Fitting a minibinder to an acidic surface with oily patches

A protein surface that mixes acidic side chains with exposed hydrocarbon poses an awkward chemical problem. Covering the oily parts is favorable, but it can also strip water from the neighboring charges, and a binder has to make up that cost. The target here, an Immunity protein 30 domain-containing protein from Bacillota, presented such a surface across several helices and loops.

The target sequence, which may be a single domain of the protein: MHVEMENVIKKLEQYIKDDEVTYEFDDAIEELKQLDLGLSSVESLLGFMEKHPFTDFGMPGEIVHYMERFYRHGYEELLMKSIERRPTIHTLFMMNRLINGGGDKEFYMALLKKVTERTDIEKEIRDDAQEYIDFQNEDE

The starting minibinder, 90 residues long: KVEVYKDEDGNEVYEAKKTVKLSSGKEIDVTLFLVKNAKTKKMTAIAKDANGKELLKVPIILGPGELSLSSKEYALKFKKFVKRWLDKQQ

Co-folded model of the target and the binder:
């Protein structure tokens, strides 16, 4: 991992309180934009989010805006691998955004289904995945 | 399901009524609002209880040139956030 990326991750951890982020968290993401570290930074951020499975990073949050800059340039594959490793409330939200943005709905729905069936994760996360399945199956 | 209207200041409001099931099993009815300020175009998410009392008010920050905004998606996400916040108040 790049030394500057390690420093950003340490700042981000300091700025999570009670599963919520602060304004300083978003400021640290702005610093990351200035470093121009490429796709490897997305992988590092996803690993960070996996350690905070119940943190709400925003609606969607600057961290999501940063990673989505790599849309169609490796972001989708890294997100899928992250969810396979360790689904979180926020990465499931990010996957739902991919479906809404015109992604392969059938493929992503199958991944959400797999999350609902995992016995090695919390019920709340399985329930979140089911809610996104239900959301996508609603008319309109 | 999602009601859309303008308030007295001309702000665009997206309103959805939701039932939040707490971890205790208790169900609470809430009204979720997404308000787009008519002048600044900034967006705010608001949750109120059944009596109209404001529970939460948070800003919504939109990213540049990416995945499209869905009011239903933000309402669902905000409902989940409200559930977690209410669970912490126990």

The binder met the target with a helix and the loop leading into it. Each design made one swap in the working design, meaning the best one so far, and was compared with it. All structures and outcomes here were predicted by computer, and none was measured.

The first design swapped R to L at position 84, in the binder's helix. The arginine had rested against the target's I89 and formed a salt bridge with its E124. The predicted effect was strongly negative, and the variant could not be placed on the target with confidence. Leucine offers hydrocarbon but has neither the charge nor the reach of arginine, so the swap probably removed an important electrostatic anchor.

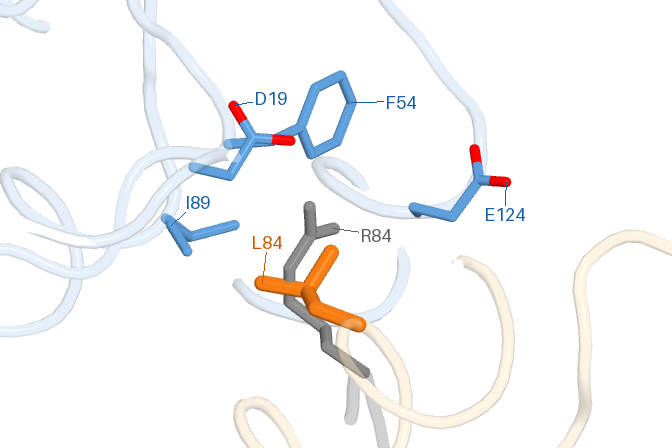
R to L at position 84, with the old side chain in gray, the new one in orange, and the target's D19, F54, I89 and E124 in blue. Each close-up shows one of several predicted models, with close polar atoms joined by dashes; the text follows the consensus of the predictions, so the two can differ.

In the binder's loop, I to V at position 60 shortened a side chain that only grazed the target's M59. Computed binding stayed about level, and the swap was not kept. Valine grazed M59 too, while the binder's L69 replaced its E73 against the target's F93. The missing methyl group apparently had little work to do.

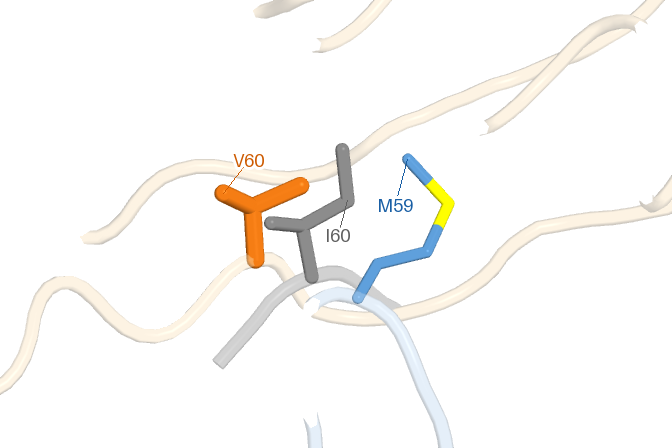
I to V at position 60, shown with the target's M59.

Two residues along came L to F at position 62, where the leucine had made only glancing contact with the target's H65. Predicted affinity was essentially unchanged, so leucine stayed. The ring touched H65 just as lightly, and the binder's L69 again took over from E73 at the target's F93. Extra bulk seemed to find nothing more to cover here.

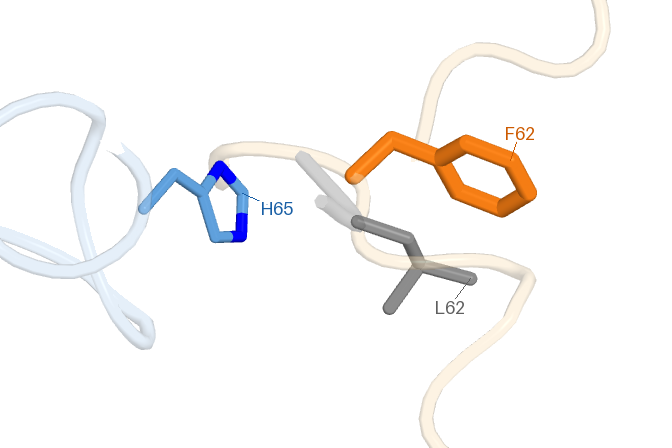
L to F at position 62, shown with the target's H65.

Back on the helix, L to E at position 76 replaced a residue that lay against the target's Y132 and F135. This design came out far behind in the prediction, with no reliable bound arrangement. A likely reason is that a carboxylate pressed against aromatic rings gives up water without gaining a positive partner.

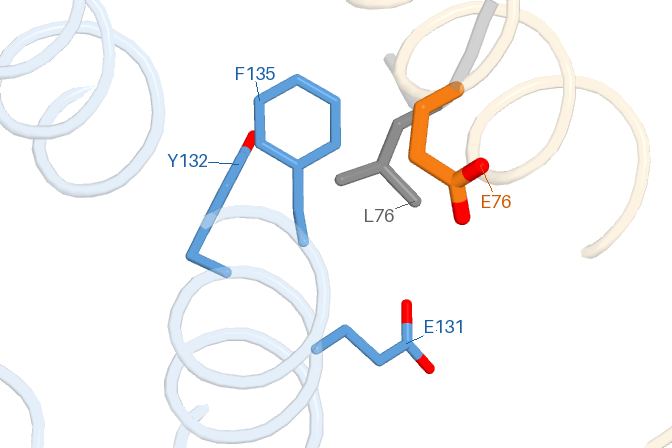
L to E at position 76, with the target's E131, Y132 and F135.

Another design swapped R to V at position 84, replacing the arginine that touched the target's I89 and paired with its E124. The swap was expected to reduce affinity sharply. No trustworthy complex emerged, so there were no new contacts to inspect. Valine, like leucine, cannot form the salt bridge, and its branching next to the backbone also tends to suit helices poorly.

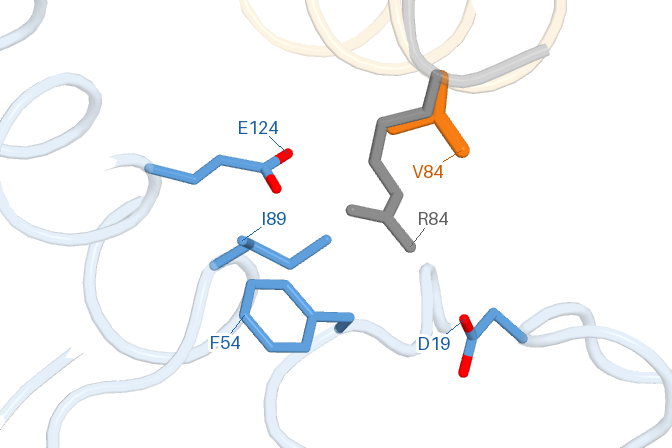
R to V at position 84, with the variant laid onto the earlier design's pose beside the target's D19, F54, I89 and E124.

The swap of K to Y at position 77 altered the middle of the helix. The lysine had formed a salt bridge with the target's D56, donated a hydrogen bond to the backbone of its G58, and lain along its M59 and F93. The prediction was roughly a tie, and lysine was retained. Tyrosine kept those partners, trading the salt bridge for hydrogen bonds to the target's D56 and H90. The binder's loop gained contacts with the target's Y71, R72 and R97, while its helix lost some packing on F93 and E20. Gains and losses may have canceled, since both side chains offer a nonpolar body with a polar tip.

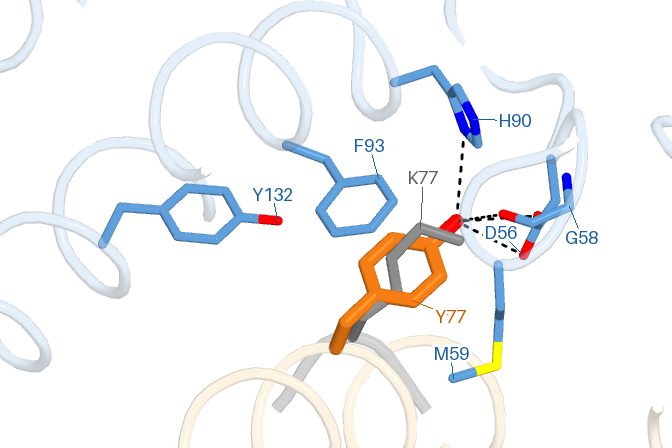
K to Y at position 77, among the target's D56, G58, M59, H90, F93 and Y132.

Next was I to T at position 61, in the loop. The isoleucine had leaned on the target's H65 and hydrogen bonded to it through the backbone. The variant was predicted to bind more tightly and became the working design. Threonine kept the backbone bond, added a side-chain hydrogen bond to H65, bonded to the backbone of the target's G61 and touched its E62. Its own backbone also paired with that of the target's M59. A small side chain with a hydroxyl probably let the two loops settle together and satisfy each other's polar groups.

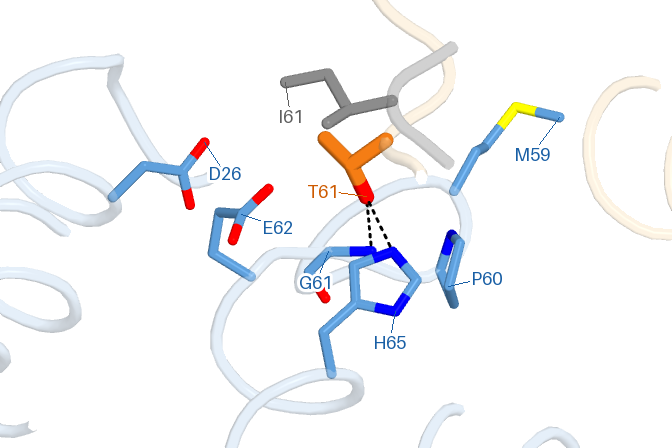
I to T at position 61, with the target's M59, P60, G61, E62 and H65.

With T61 in place, F to I at position 78 replaced a ring on the helix that had covered the target's M59. Computed binding went down. Isoleucine scarcely reached the methionine, and the binder shifted, bringing its V58 against M59 and pulling its L67 off the target's E68 and Y71. Methionine sits well against aromatic faces, and this pairing may have helped to set the binder's orientation.

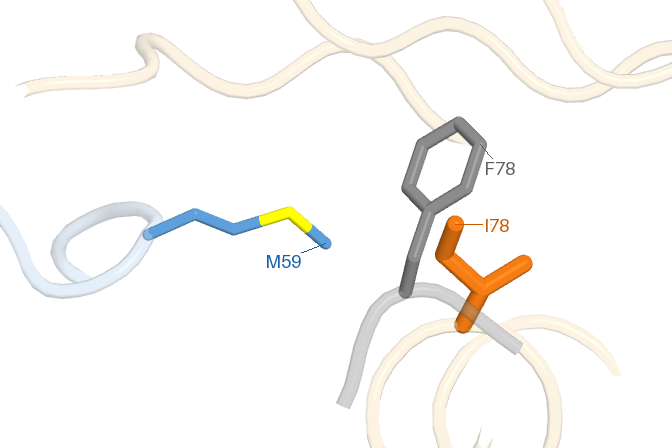
F to I at position 78, shown with the target's M59.

One turn along the helix, F to K at position 81 changed a residue that lay against the target's E20 and D56. The predicted effect was positive, and the swap joined T61 in the working design. Lysine formed salt bridges with both acids and still rested against D56. The ring had presumably been shielding those charges from water without compensating them, whereas an amino group gave them a partner.

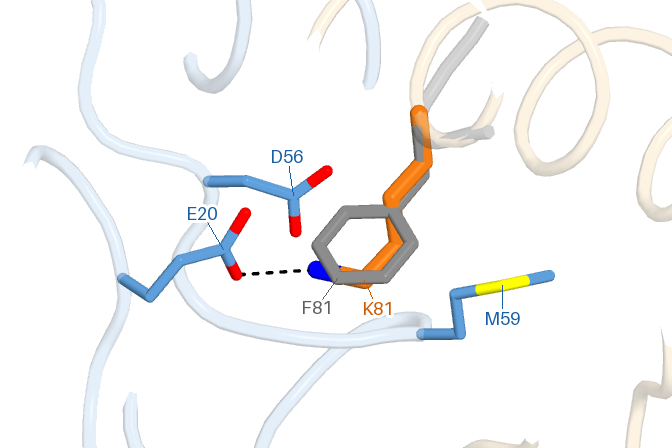
F to K at position 81, with the target's E20, D56 and M59.

The next design made the swap L to A at position 76, trimming the leucine that spanned the target's Y132 and F135. It was predicted to bind more weakly. Alanine reached only F135. Elsewhere, the binder's E73 gained a salt bridge with the target's R97, and its K77 lost the bond to the target's G58. Taken with the glutamate result, this suggested that the aromatic patch needed a side chain both nonpolar and large enough to cover it.

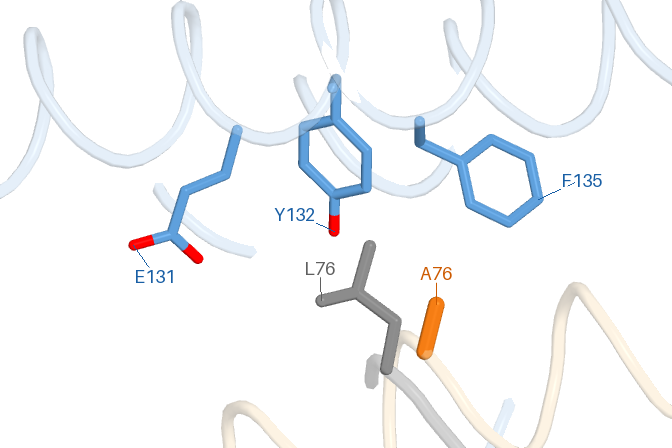
L to A at position 76, with the target's E131, Y132 and F135.

In the loop, I to Y at position 60 replaced an isoleucine that by now sat against the target's M59. The design came out behind in the prediction. Tyrosine only brushed M59, and the neighboring binder residue T61 lost its hydrogen bonds to the backbone of the target's M59 and G61. The larger ring may have pushed the loop out of position, a cost that new contact between the binder's L76 and the target's E131 did not repay.

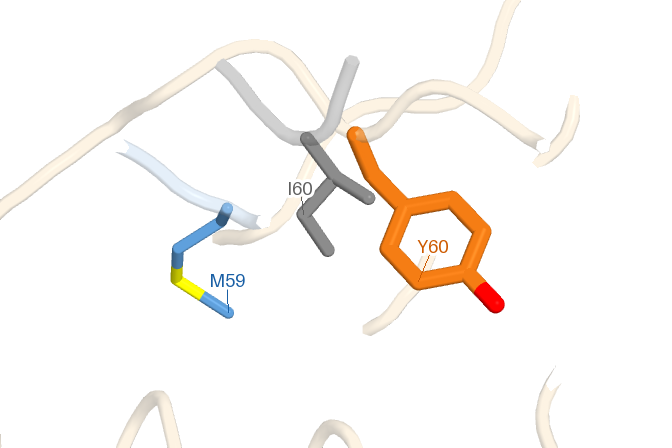
I to Y at position 60, shown with the target's M59.

The swap of I to N at position 60 put a small amide in place of the same isoleucine on the target's M59. Computed binding went down steeply. Asparagine found no lasting contact with the target, and the binder's T61 lost its bonds to the backbone of the target's M59 and G61, along with its own backbone bond to H65. Since valine had been tolerated earlier, though before T61 was present, a compact, branched hydrocarbon here probably supported the loop's shape.

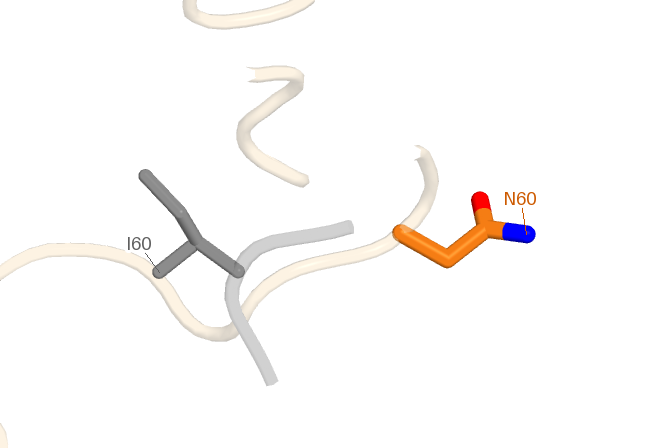
I to N at position 60, with the old binder laid onto the new pose and no target residue near enough to draw.

Then came T to L at position 61. The threonine had hydrogen bonded to the target's H65 and to the backbone of its M59 and G61. This swap was expected to reduce affinity. Leucine preserved the bonds made by its own backbone to M59 and H65 but lost the others. The binder's L67 also picked up the target's L98, while its K81 stopped leaning on D56. With both leucine and isoleucine trailing threonine, the hydroxyl looked like the useful feature, although smaller size may have helped.

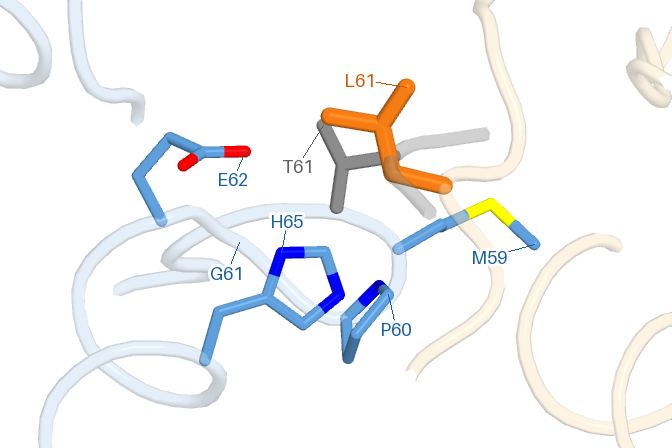
T to L at position 61, with the target's M59, P60, G61, E62 and H65.

On the helix, R to Y at position 84 replaced an arginine that now bridged the target's E124 and D128 while touching its I89. The predicted effect was negative. Tyrosine held no consistent contact with the target. The binder's K77 lost its bond to the target's G58, though L76 gained contact with E131. As with leucine and valine, the simplest reading was that a neutral side chain could not stand in for a long, positive one.

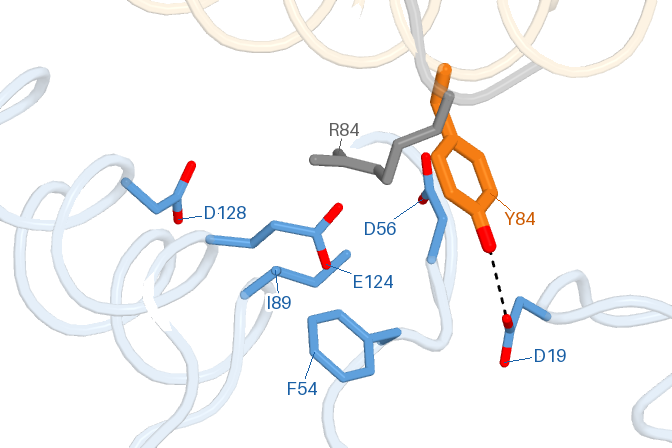
R to Y at position 84, with target residues including I89, E124 and D128.

The swap of K to L at position 80 changed a helix residue that formed salt bridges with the target's D128 and E131 and lay along its E131 and Y132. The variant came out ahead in the prediction and became the working design. Leucine kept the packing against E131 and Y132. The binder's K79 took up the salt bridge to E131, and its E73 and R84 settled against the target's N100 and E124 respectively, although K77 lost its bond to the target's G58. Leucine probably suited the tyrosine ring better, and the charge could be spared because nearby binder residues were able to serve the acids.

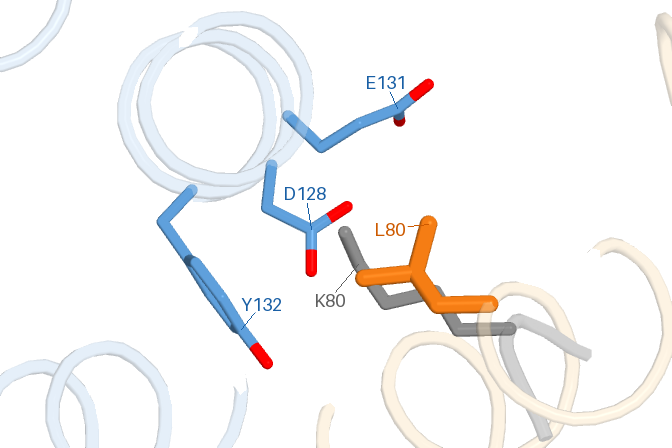
K to L at position 80, with the target's D128, E131 and Y132.

Near the start of the helix, Y to F at position 74 removed the hydroxyl from a ring that rested on the target's M59 and P60. The design was predicted to bind more weakly, so tyrosine stayed. Phenylalanine touched the same residues, while the binder's A45 lost contact with the target's M59 and its E73 with the target's F135. The contacts did not clearly explain why the hydroxyl mattered.

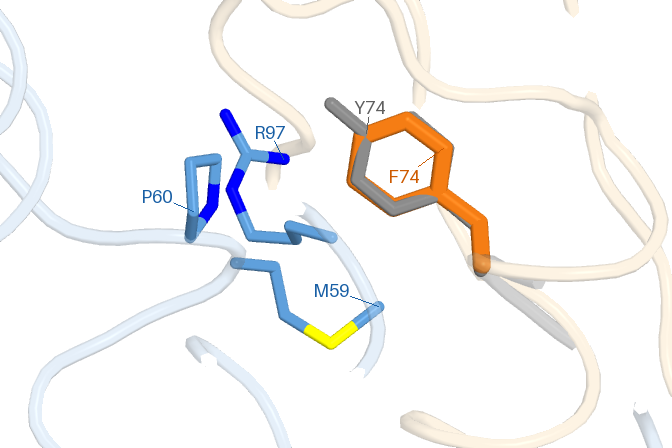
Y to F at position 74, with the target's M59, P60 and R97.

The best design overall carried I to T at position 61, K to L at position 80 and F to K at position 81. It came out far ahead of the start in the prediction, with a confidently modeled interface.

Its sequence: KVEVYKDEDGNEVYEAKKTVKLSSGKEIDVTLFLVKNAKTKKMTAIAKDANGKELLKVPITLGPGELSLSSKEYALKFKLKVKRWLDKQQ

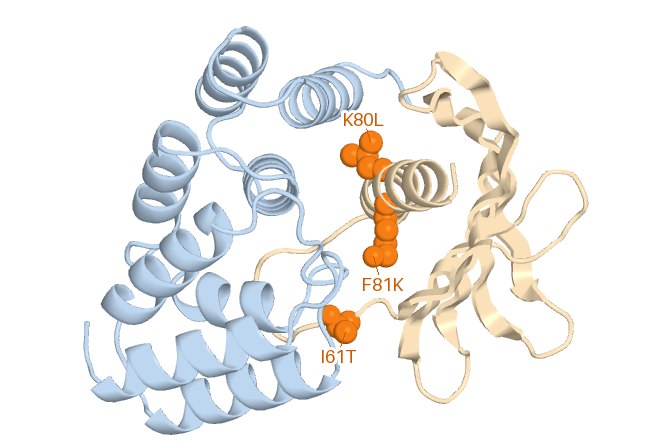
The whole final complex, with the target in pale blue, the binder in pale orange and the side chains that differ from the start as orange spheres.

Against this target, the predictions favored a binder helix that matched each patch in turn. Positive side chains belonged at position 81, facing the target's E20 and D56, and at position 84, where arginine reached its E124 and D128. Leucines at positions 76 and 80 covered the aromatic patch formed by the target's Y132 and F135, while the binder's Y74 and F78 lay against the target's M59. Position 77 accepted either lysine or tyrosine. In the loop, the predictions favored threonine at position 61, hydrogen bonded to the target's backbone and supported by a compact hydrophobic residue at position 60.

They disfavored a neutral residue at binder position 84, an acidic or very small one at 76, a polar or bulky one at 60, a purely hydrocarbon one at 61, and loss of the ring at 78 or the hydroxyl at 74. Overall, the predictions favored positive charge where the target's acids lacked another partner, and hydrocarbon where its aromatic rings lay exposed.